# Editing a minibinder against a bacterial flavin reductase

Target, bacterial flavin reductase: MTQLPDMTQVFDTMRSGLAIVTTAYRRKPAGCTTTWISRVSFEPPLVAVFLSPQRGTLEMIRKGKRFAINFLGEDGLALARQFGFSSGADKFADVQYETGQTGAPILRAAVSYLDCRLERIEKFGDHEMVLGKVQHAAIQRPDAPAVYDPATFFLNGERAESANEAHHG

Starting binder: GDIDLDDLDELEDNIDDSNLSPPELYKEIEDAIGPDNKDYTGDIMHDAVYRSPKYAKAGIKLIKKLYKKYKKR

Predicted starting complex, target first:
């Protein structure tokens, strides 16, 4: 008989950054918000993100064989919500980006980025590890990178949204 | 196809009484979003569902807000 404890409080102690993974295939961009990011190797310079297999971004990475990790600052919560809860070309319509060396979009709003060639994708339970070799990296803005806080991300937006809907409704 | 906002509203309203497990609730959200919009549920929404019904409701509200924003265009 296995009783697993409620791990939510323990996982809340894991500190992570807040990033948007971007890619492109046949001139179509894709991207999604992630906080499951890790450095993997110094030499060669490898990084990994972990993405759900149901995501169109993952399939676009598989086809295009490149991706960028766009690290956000504290002023990037709205953009992170946009890429976390929408997809397809609509999320890029209002977003400024440049094409990176690999062809992956580099978001202008990012504090810094890692522009990667895909090394491999491998399944681990309900997520896929997306391993990349860094081809180019830069700091774009002097702002401090964000630390992901689920309460701020999910709950503060709801309070502000409820007040706004009352005025329009 | 478009996201069925009425399905999302109903799901959000009934979460507390549904007795759905996190994977069951996530599937219901994906079904309401539909196969043409499979990217809308991203890993952040997946995280919300596994944290609590409170976070899941907040995530559904964000999906609806962003969908309405882009549909106005």
């Amino acid at each position: 008989m296995t009783q697993l404890p409620d791990m939510t409080q323990v996982f809340d102690t894991m500190r992570s950054g807040l990033a948007i993974v971007t890619t492109a295939y046949r001139r179509k961009p894709a991207g999604c918000t992630t906080t499951w990011i890790s450095r993997v190797s110094f030499e060669p310079p490898l990084v990994a993100v972990f993405l759900s297999p149901q995501r169109g971004t993952l399939e676009m990475i598989r086809k295009g064989k490149r991706f960028a990790i766009n690290f956000l600052g504290e002023d990037g919560l709205a953009l992170a919500r946009q890429f976390g809860f929408s997809s397809g070309a609509d999320k890029f319509a209002d977003v400024q980006y440049e094409t990176g060396q690999t062809g992956a979009p580099i978001l202008r709003a990012a504090v810094s980025y890692l522009d990667c060639r895909l090394e491999r994708i491998e399944k681990f339970g309900d997520h896929e590890m997306v391993l990349g070799k860094v081809q180019h990296a830069a700091i774009q803005r002097p702002d401090a990178p964000a630390v992901y806080d689920p309460a701020t991300f999910f709950l503060n937006g709801e309070r502000a949204e409820s007040a706004n809907e009352a005025h329009h409704g | 196809g478009d996201i069925d906002l009425d399905d999302l509203d109903e799901l959000e309203d009934n979460i507390d009484d549904s007795n759905l497990s996190p994977p069951e609730l996530y599937k219901e959200i994906e079904d309401a979003i539909g196969p043409d919009n499979k990217d809308y549920t991203g890993d952040i929404m997946h995280d919300a569902v596994y944290r609590s019904p409170k976070y899941a409701k907040a995530g559904i509200k964000l999906i609806k807000k962003l969908y309405k924003k882009y549909k106005k265009r």

All structures and effects described here were computed, not measured, and may not reflect real binding.

## Trial 1: leucine in place of Asp39, asparagine in place of Tyr55, glutamate in place of Leu66

Binder loop residue Asp39 touched target Ser87. In the binder's fourth helix, Tyr55 lay against target Pro150, Ala151, Phe154 and Leu155, and Leu66 against target Phe85. Predicted target engagement was reduced relative to the starting design, which remained the reference. No reliable bound arrangement emerged. Lost hydrophobic contact was a plausible cause, but the edits could not be separated.

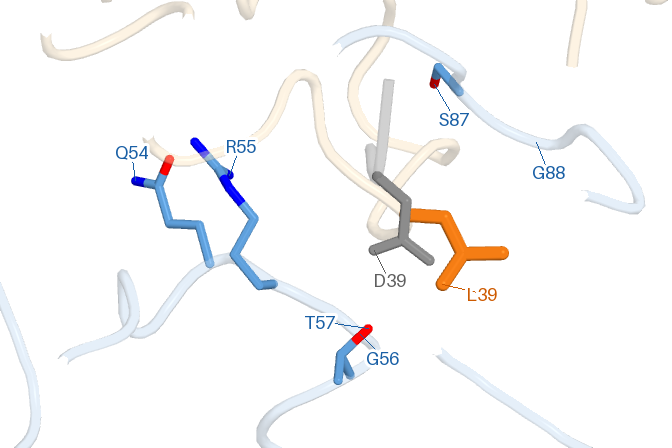
Leucine in place of Asp39 near target Arg55 and Ser87, with the old side chain gray, the new one orange and target residues blue. Dashes in these pictures mark polar contacts in a single prediction; the text goes by what most predictions agree on, which may be fewer bonds.

## Trial 2: glutamate in place of Arg51

Arg51, in the binder's third helix, formed a salt bridge with target Asp12 and touched target Pro150. Glutamate likely left complex formation about the same and was not kept. It put like charges together at Asp12, and binder Asp47 lost its hydrogen bond to target Tyr148. The salt bridge seemed dispensable.

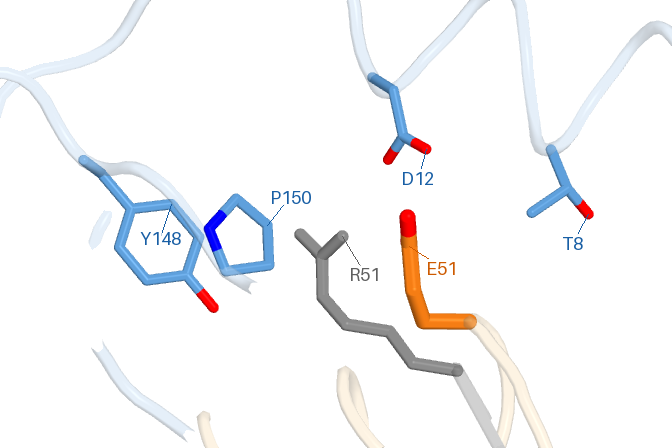
Glutamate in place of Arg51, with target Asp12 and Pro150.

## Trial 3: histidine in place of Asp39

Binder Asp39 rested against the target loop at Ser87. Histidine, modeled alone, appeared to impair binding and was dropped. The binder could not be placed reliably, suggesting that this spot suited a small, acidic side chain better than a ring.

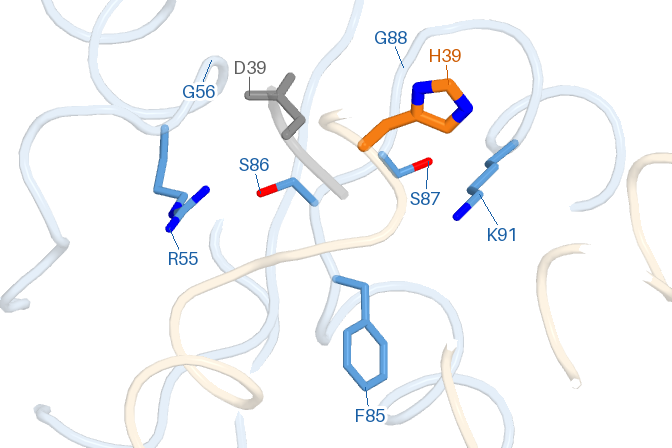
Histidine in place of Asp39, with target Ser87, Gly88 and Lys91.

## Trial 4: valine in place of Ile63

Ile63, in the binder's fourth helix, contacted target Phe85. Predicted engagement with valine was comparable to the reference, which stood. Valine still reached Phe85, so the extra carbon apparently mattered little.

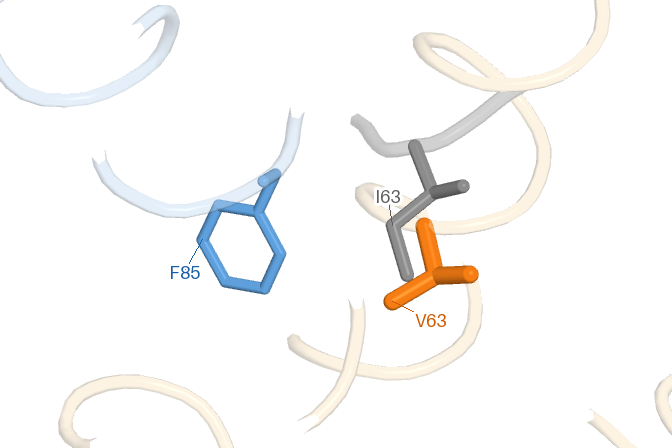
Valine in place of Ile63, with target Phe85.

## Trial 5: glutamine in place of Met45

From the binder's third helix, Met45 also met target Phe85. Glutamine likely had little effect on complex formation and was not adopted. It kept the contact, perhaps because its similar length made up for its polarity.

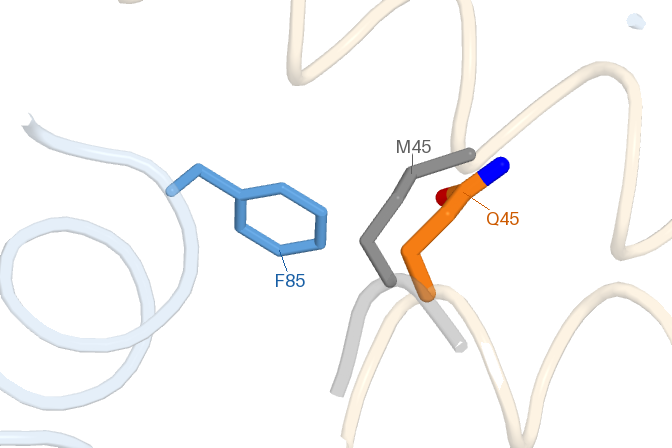
Glutamine in place of Met45, with target Phe85.

## Trial 6: valine in place of Ile44, lysine in place of Tyr55, leucine in place of Lys69

Binder Ile44 sat among target Thr33, Phe85, Tyr148, Phe153 and Phe154. Binder Tyr55 covered the target patch from Pro150 to Leu155, while Lys69 had no lasting partner. The modeled combination appeared to weaken binding and was discarded. Its placement was uncertain; either an underfilled pocket or a charge on the hydrophobic patch could have contributed.

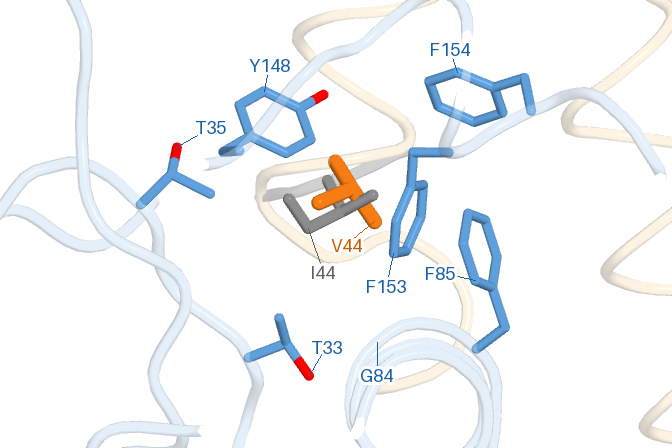
Valine in place of Ile44, with target Phe85, Tyr148, Phe153 and Phe154.

## Trial 7: leucine in place of Glu30, threonine in place of Asp39, glutamate in place of Arg51

Glu30, in the binder's second helix, had no regular contact; Asp39 met target Ser87, and Arg51 paired with target Asp12. Predicted engagement fell far below the reference, with no dependable bound arrangement, and the edits were dropped. Glu51 had been tolerated alone, and histidine at 39 had not, so losing Asp39 was a suspect, though unproven.

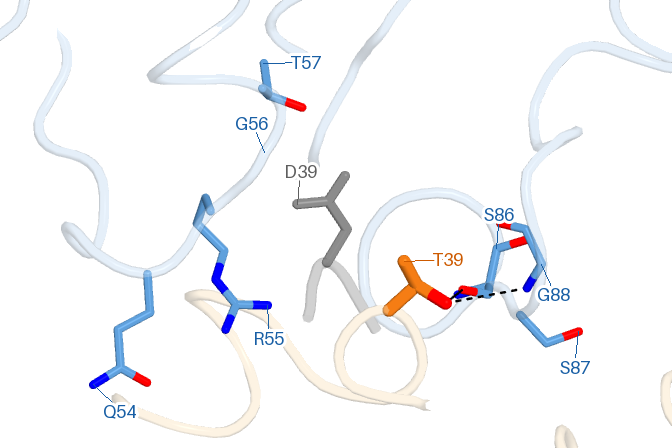
Threonine in place of Asp39, with target Arg55 and Ser87.

## Trial 8: glutamate in place of Tyr70

Tyr70, late in the binder's fourth helix, hydrogen-bonded to target Gln82 and touched target Lys91. Glutamate likely left complex formation much as before and was not kept. Its hydrogen bond to target Ser87 may have offset the lost contacts.

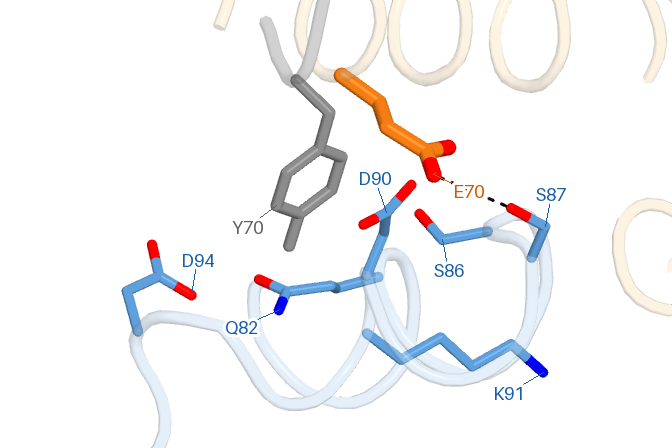
Glutamate in place of Tyr70, with target Gln82, Ser87 and Lys91.

## Trial 9: valine in place of Tyr70

Binder Tyr70 again started against target Gln82 and Lys91. Modeled binding with valine appeared essentially unaffected, and the reference stood. Valine made no persistent contact, implying that the tyrosine contributed little in this design.

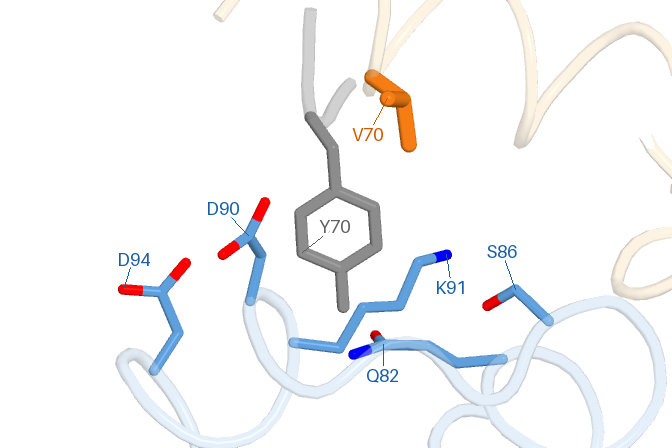
Valine in place of Tyr70, with target Gln82 and Lys91.

## Trial 10: tyrosine in place of Leu66

Binder Leu66 touched only target Phe85. Predicted engagement improved with tyrosine, and this design became the reference. The ring kept Phe85 and reached target Arg81 and Gln82, probably helping by covering more of that helix. Elsewhere, binder Glu30 gained a hydrogen bond to target Gln54, and binder Asp39 met target Lys91.

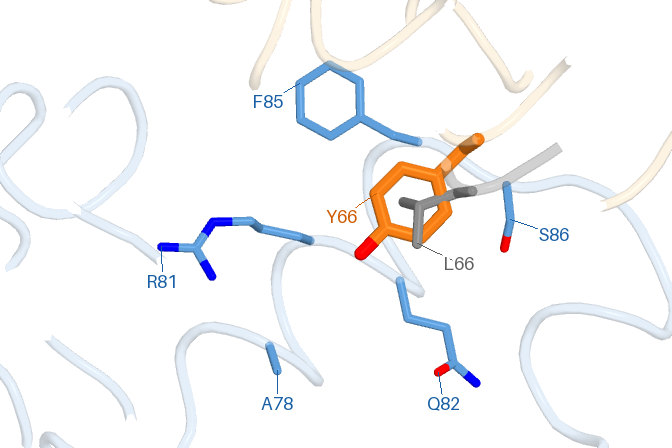
Tyrosine in place of Leu66, with target Arg81, Gln82 and Phe85.

## Trial 11: aspartate in place of Glu30, arginine in place of Tyr50, arginine in place of Leu62

Binder Glu30 hydrogen-bonded to target Gln54, and Tyr50 through backbone to target Thr8. Binder Leu62 lay against target Arg81, Phe85 and Phe154. Together the edits likely made little difference to complex formation, and none was kept. Asp30 formed a salt bridge with target Arg55, while Arg50 only grazed Thr8. Arg62 retained leucine's contacts and hydrogen-bonded to the target backbone around Phe154, but brought its charge near Arg81. Gains and costs may have canceled.

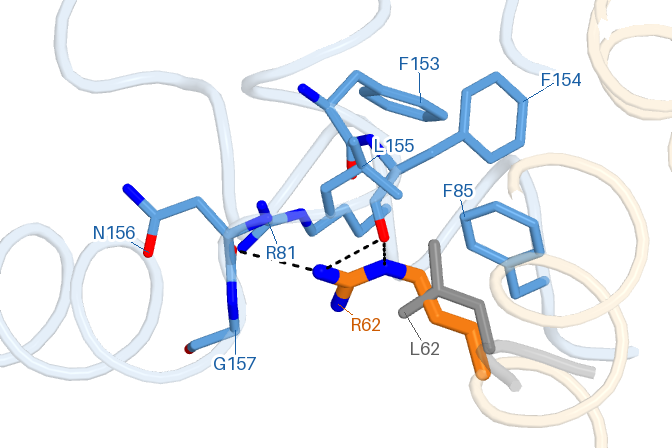
Arginine in place of Leu62, with target Arg81, Phe85 and Phe154.

## Trial 12: valine in place of Tyr55

Binder Tyr55 spanned target Pro150, Ala151, Phe154 and Leu155, and now hydrogen-bonded to the Ala151 backbone. Valine appeared to impair modeled binding and was rejected. It reached only Phe154, and binder Asp39 lost hold of target Ser87 and Lys91. Hydrophobicity without reach was apparently insufficient.

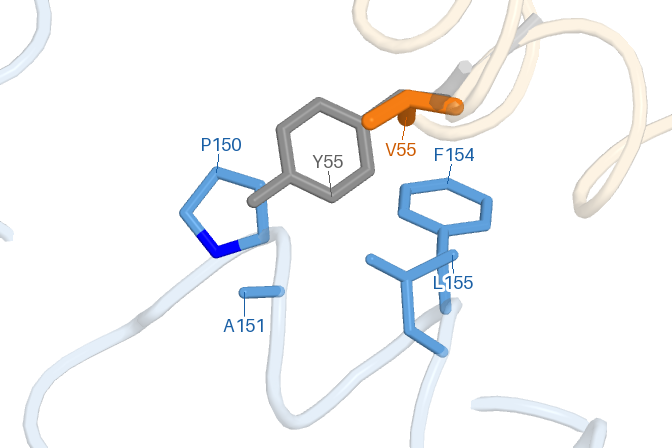
Valine in place of Tyr55, with target Pro150, Ala151, Phe154 and Leu155.

## Trial 13: serine in place of Tyr55

Binder Tyr55 began on the same target patch. Predicted engagement with serine was reduced, so tyrosine stayed. Serine also touched only target Phe154, suggesting that a hydroxyl was no substitute for the ring carrying it.

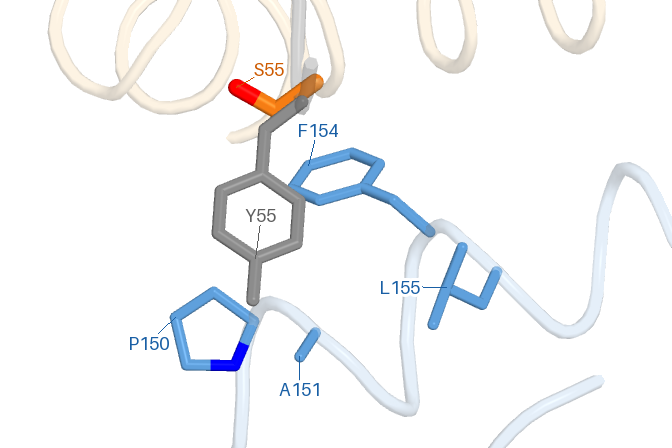
Serine in place of Tyr55, with target Pro150, Ala151, Phe154 and Leu155.

## Trial 14: leucine in place of Arg51, methionine in place of Leu62, leucine in place of Lys65

Binder Arg51 met target Asp12 and Pro150, Leu62 met target Arg81, Phe85 and Phe154, and Lys65 had no stable partner. The combination likely disfavored complex formation strongly and was discarded. No trustworthy placement emerged. Positions 51 and 62 had tolerated other changes, and the contacts did not explain this result.

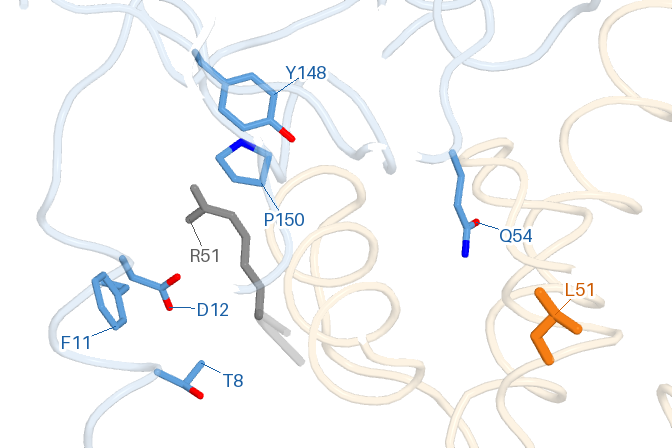
Leucine in place of Arg51, laid onto the earlier design's pose, with target Asp12 and Pro150.

## Trial 15: threonine in place of Tyr66

Binder Tyr66 lay across target Arg81, Gln82 and Phe85. Threonine appeared to weaken modeled binding and was not kept. It touched target Phe85 and Ser86 but, like leucine, missed Arg81 and Gln82, again pointing to the value of a large ring.

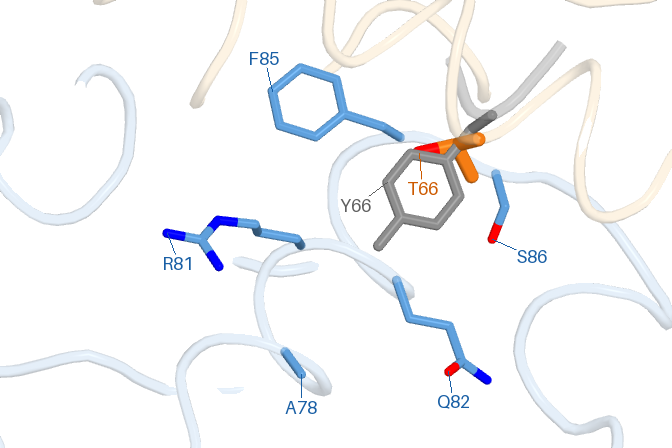
Threonine in place of Tyr66, with target Arg81, Gln82, Phe85 and Ser86.

## Trial 16: phenylalanine in place of Tyr70

In this reference, binder Tyr70 touched target Ser86 and Asp90. Predicted engagement improved with phenylalanine, giving a new reference. The ring kept both contacts and added target Gln82 and Ala93, although binder Glu30 lost its hydrogen bond to target Gln54. Without the hydroxyl, the ring may have settled more closely, turning a previously indifferent position into a useful one.

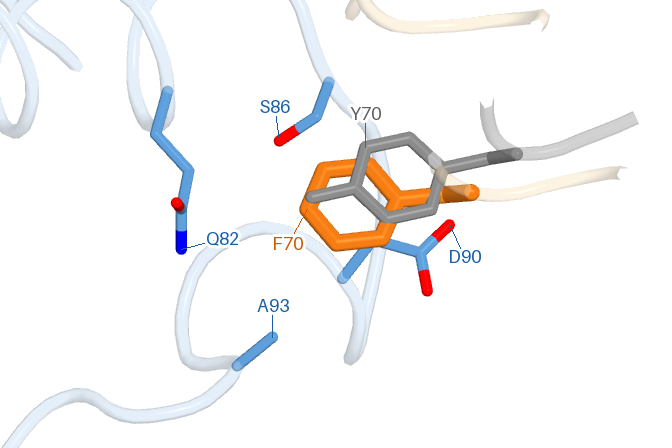
Phenylalanine in place of Tyr70, with target Gln82, Ser86, Asp90 and Ala93.

## Trial 17: methionine in place of Ile44, glutamate in place of Lys54, phenylalanine in place of Lys65

Binder Ile44 occupied the target's aromatic pocket, Lys54 touched target Leu155, and Lys65 lacked a regular partner. Together the edits likely favored complex formation, and all were kept. Met44 and Glu54 preserved the earlier contacts, while Phe65 reached target Glu161, Ser162 and Glu165. Binder Leu62 traded target Phe154 for Gly157. A wider footprint may have helped, but no edit was tested alone.

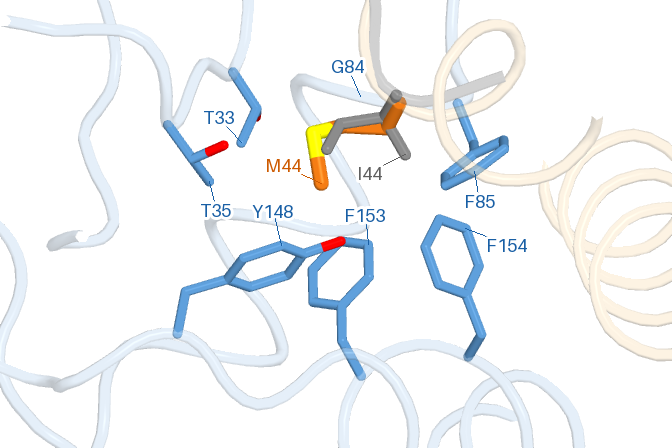
Methionine in place of Ile44, with target Thr33, Phe85, Tyr148, Phe153 and Phe154.

## The final design

The best design carried Met44, Glu54, Phe65, Tyr66 and Phe70. It was predicted to bind far better than the start, with a confidently modeled interface.

Final binder: GDIDLDDLDELEDNIDDSNLSPPELYKEIEDAIGPDNKDYTGDMMHDAVYRSPEYAKAGIKLIKFYYKKFKKR

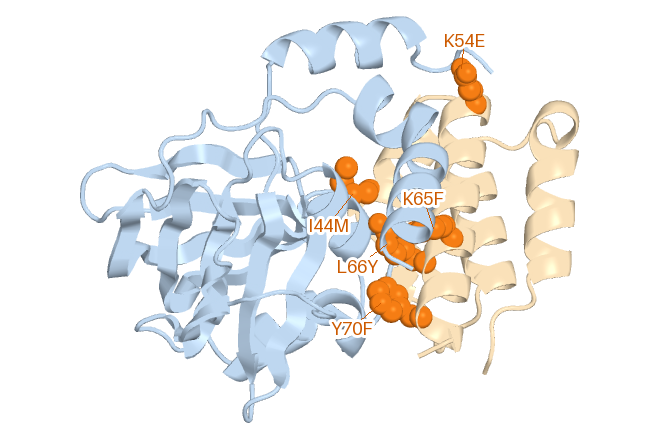
The final complex, with the target pale blue, the binder pale orange and side chains differing from the start as orange spheres.

## What this target wants

The predictions favored hydrophobic cover around target Phe85 and Phe154, with methionine or isoleucine at binder position 44 filling the pocket. They favored tyrosine at binder 55 across target Pro150 to Leu155, tyrosine at 66 against target Arg81, Gln82 and Phe85, and phenylalanine at 70 near target Ala93. Phenylalanine at 65 was supported only in combination.

Binder Asp39, beside target Ser87 and Lys91, looked worth keeping, since every design that replaced it fared worse, though only histidine was tested alone. Binder Asp43 and Asp47 hydrogen-bonded to target Ser52 and Tyr148 but were never varied. Positions 45, 51 and 63 each tolerated a substitution. The clearest changes to avoid, according to the predictions, were small side chains at 55 or 66 and histidine at 39.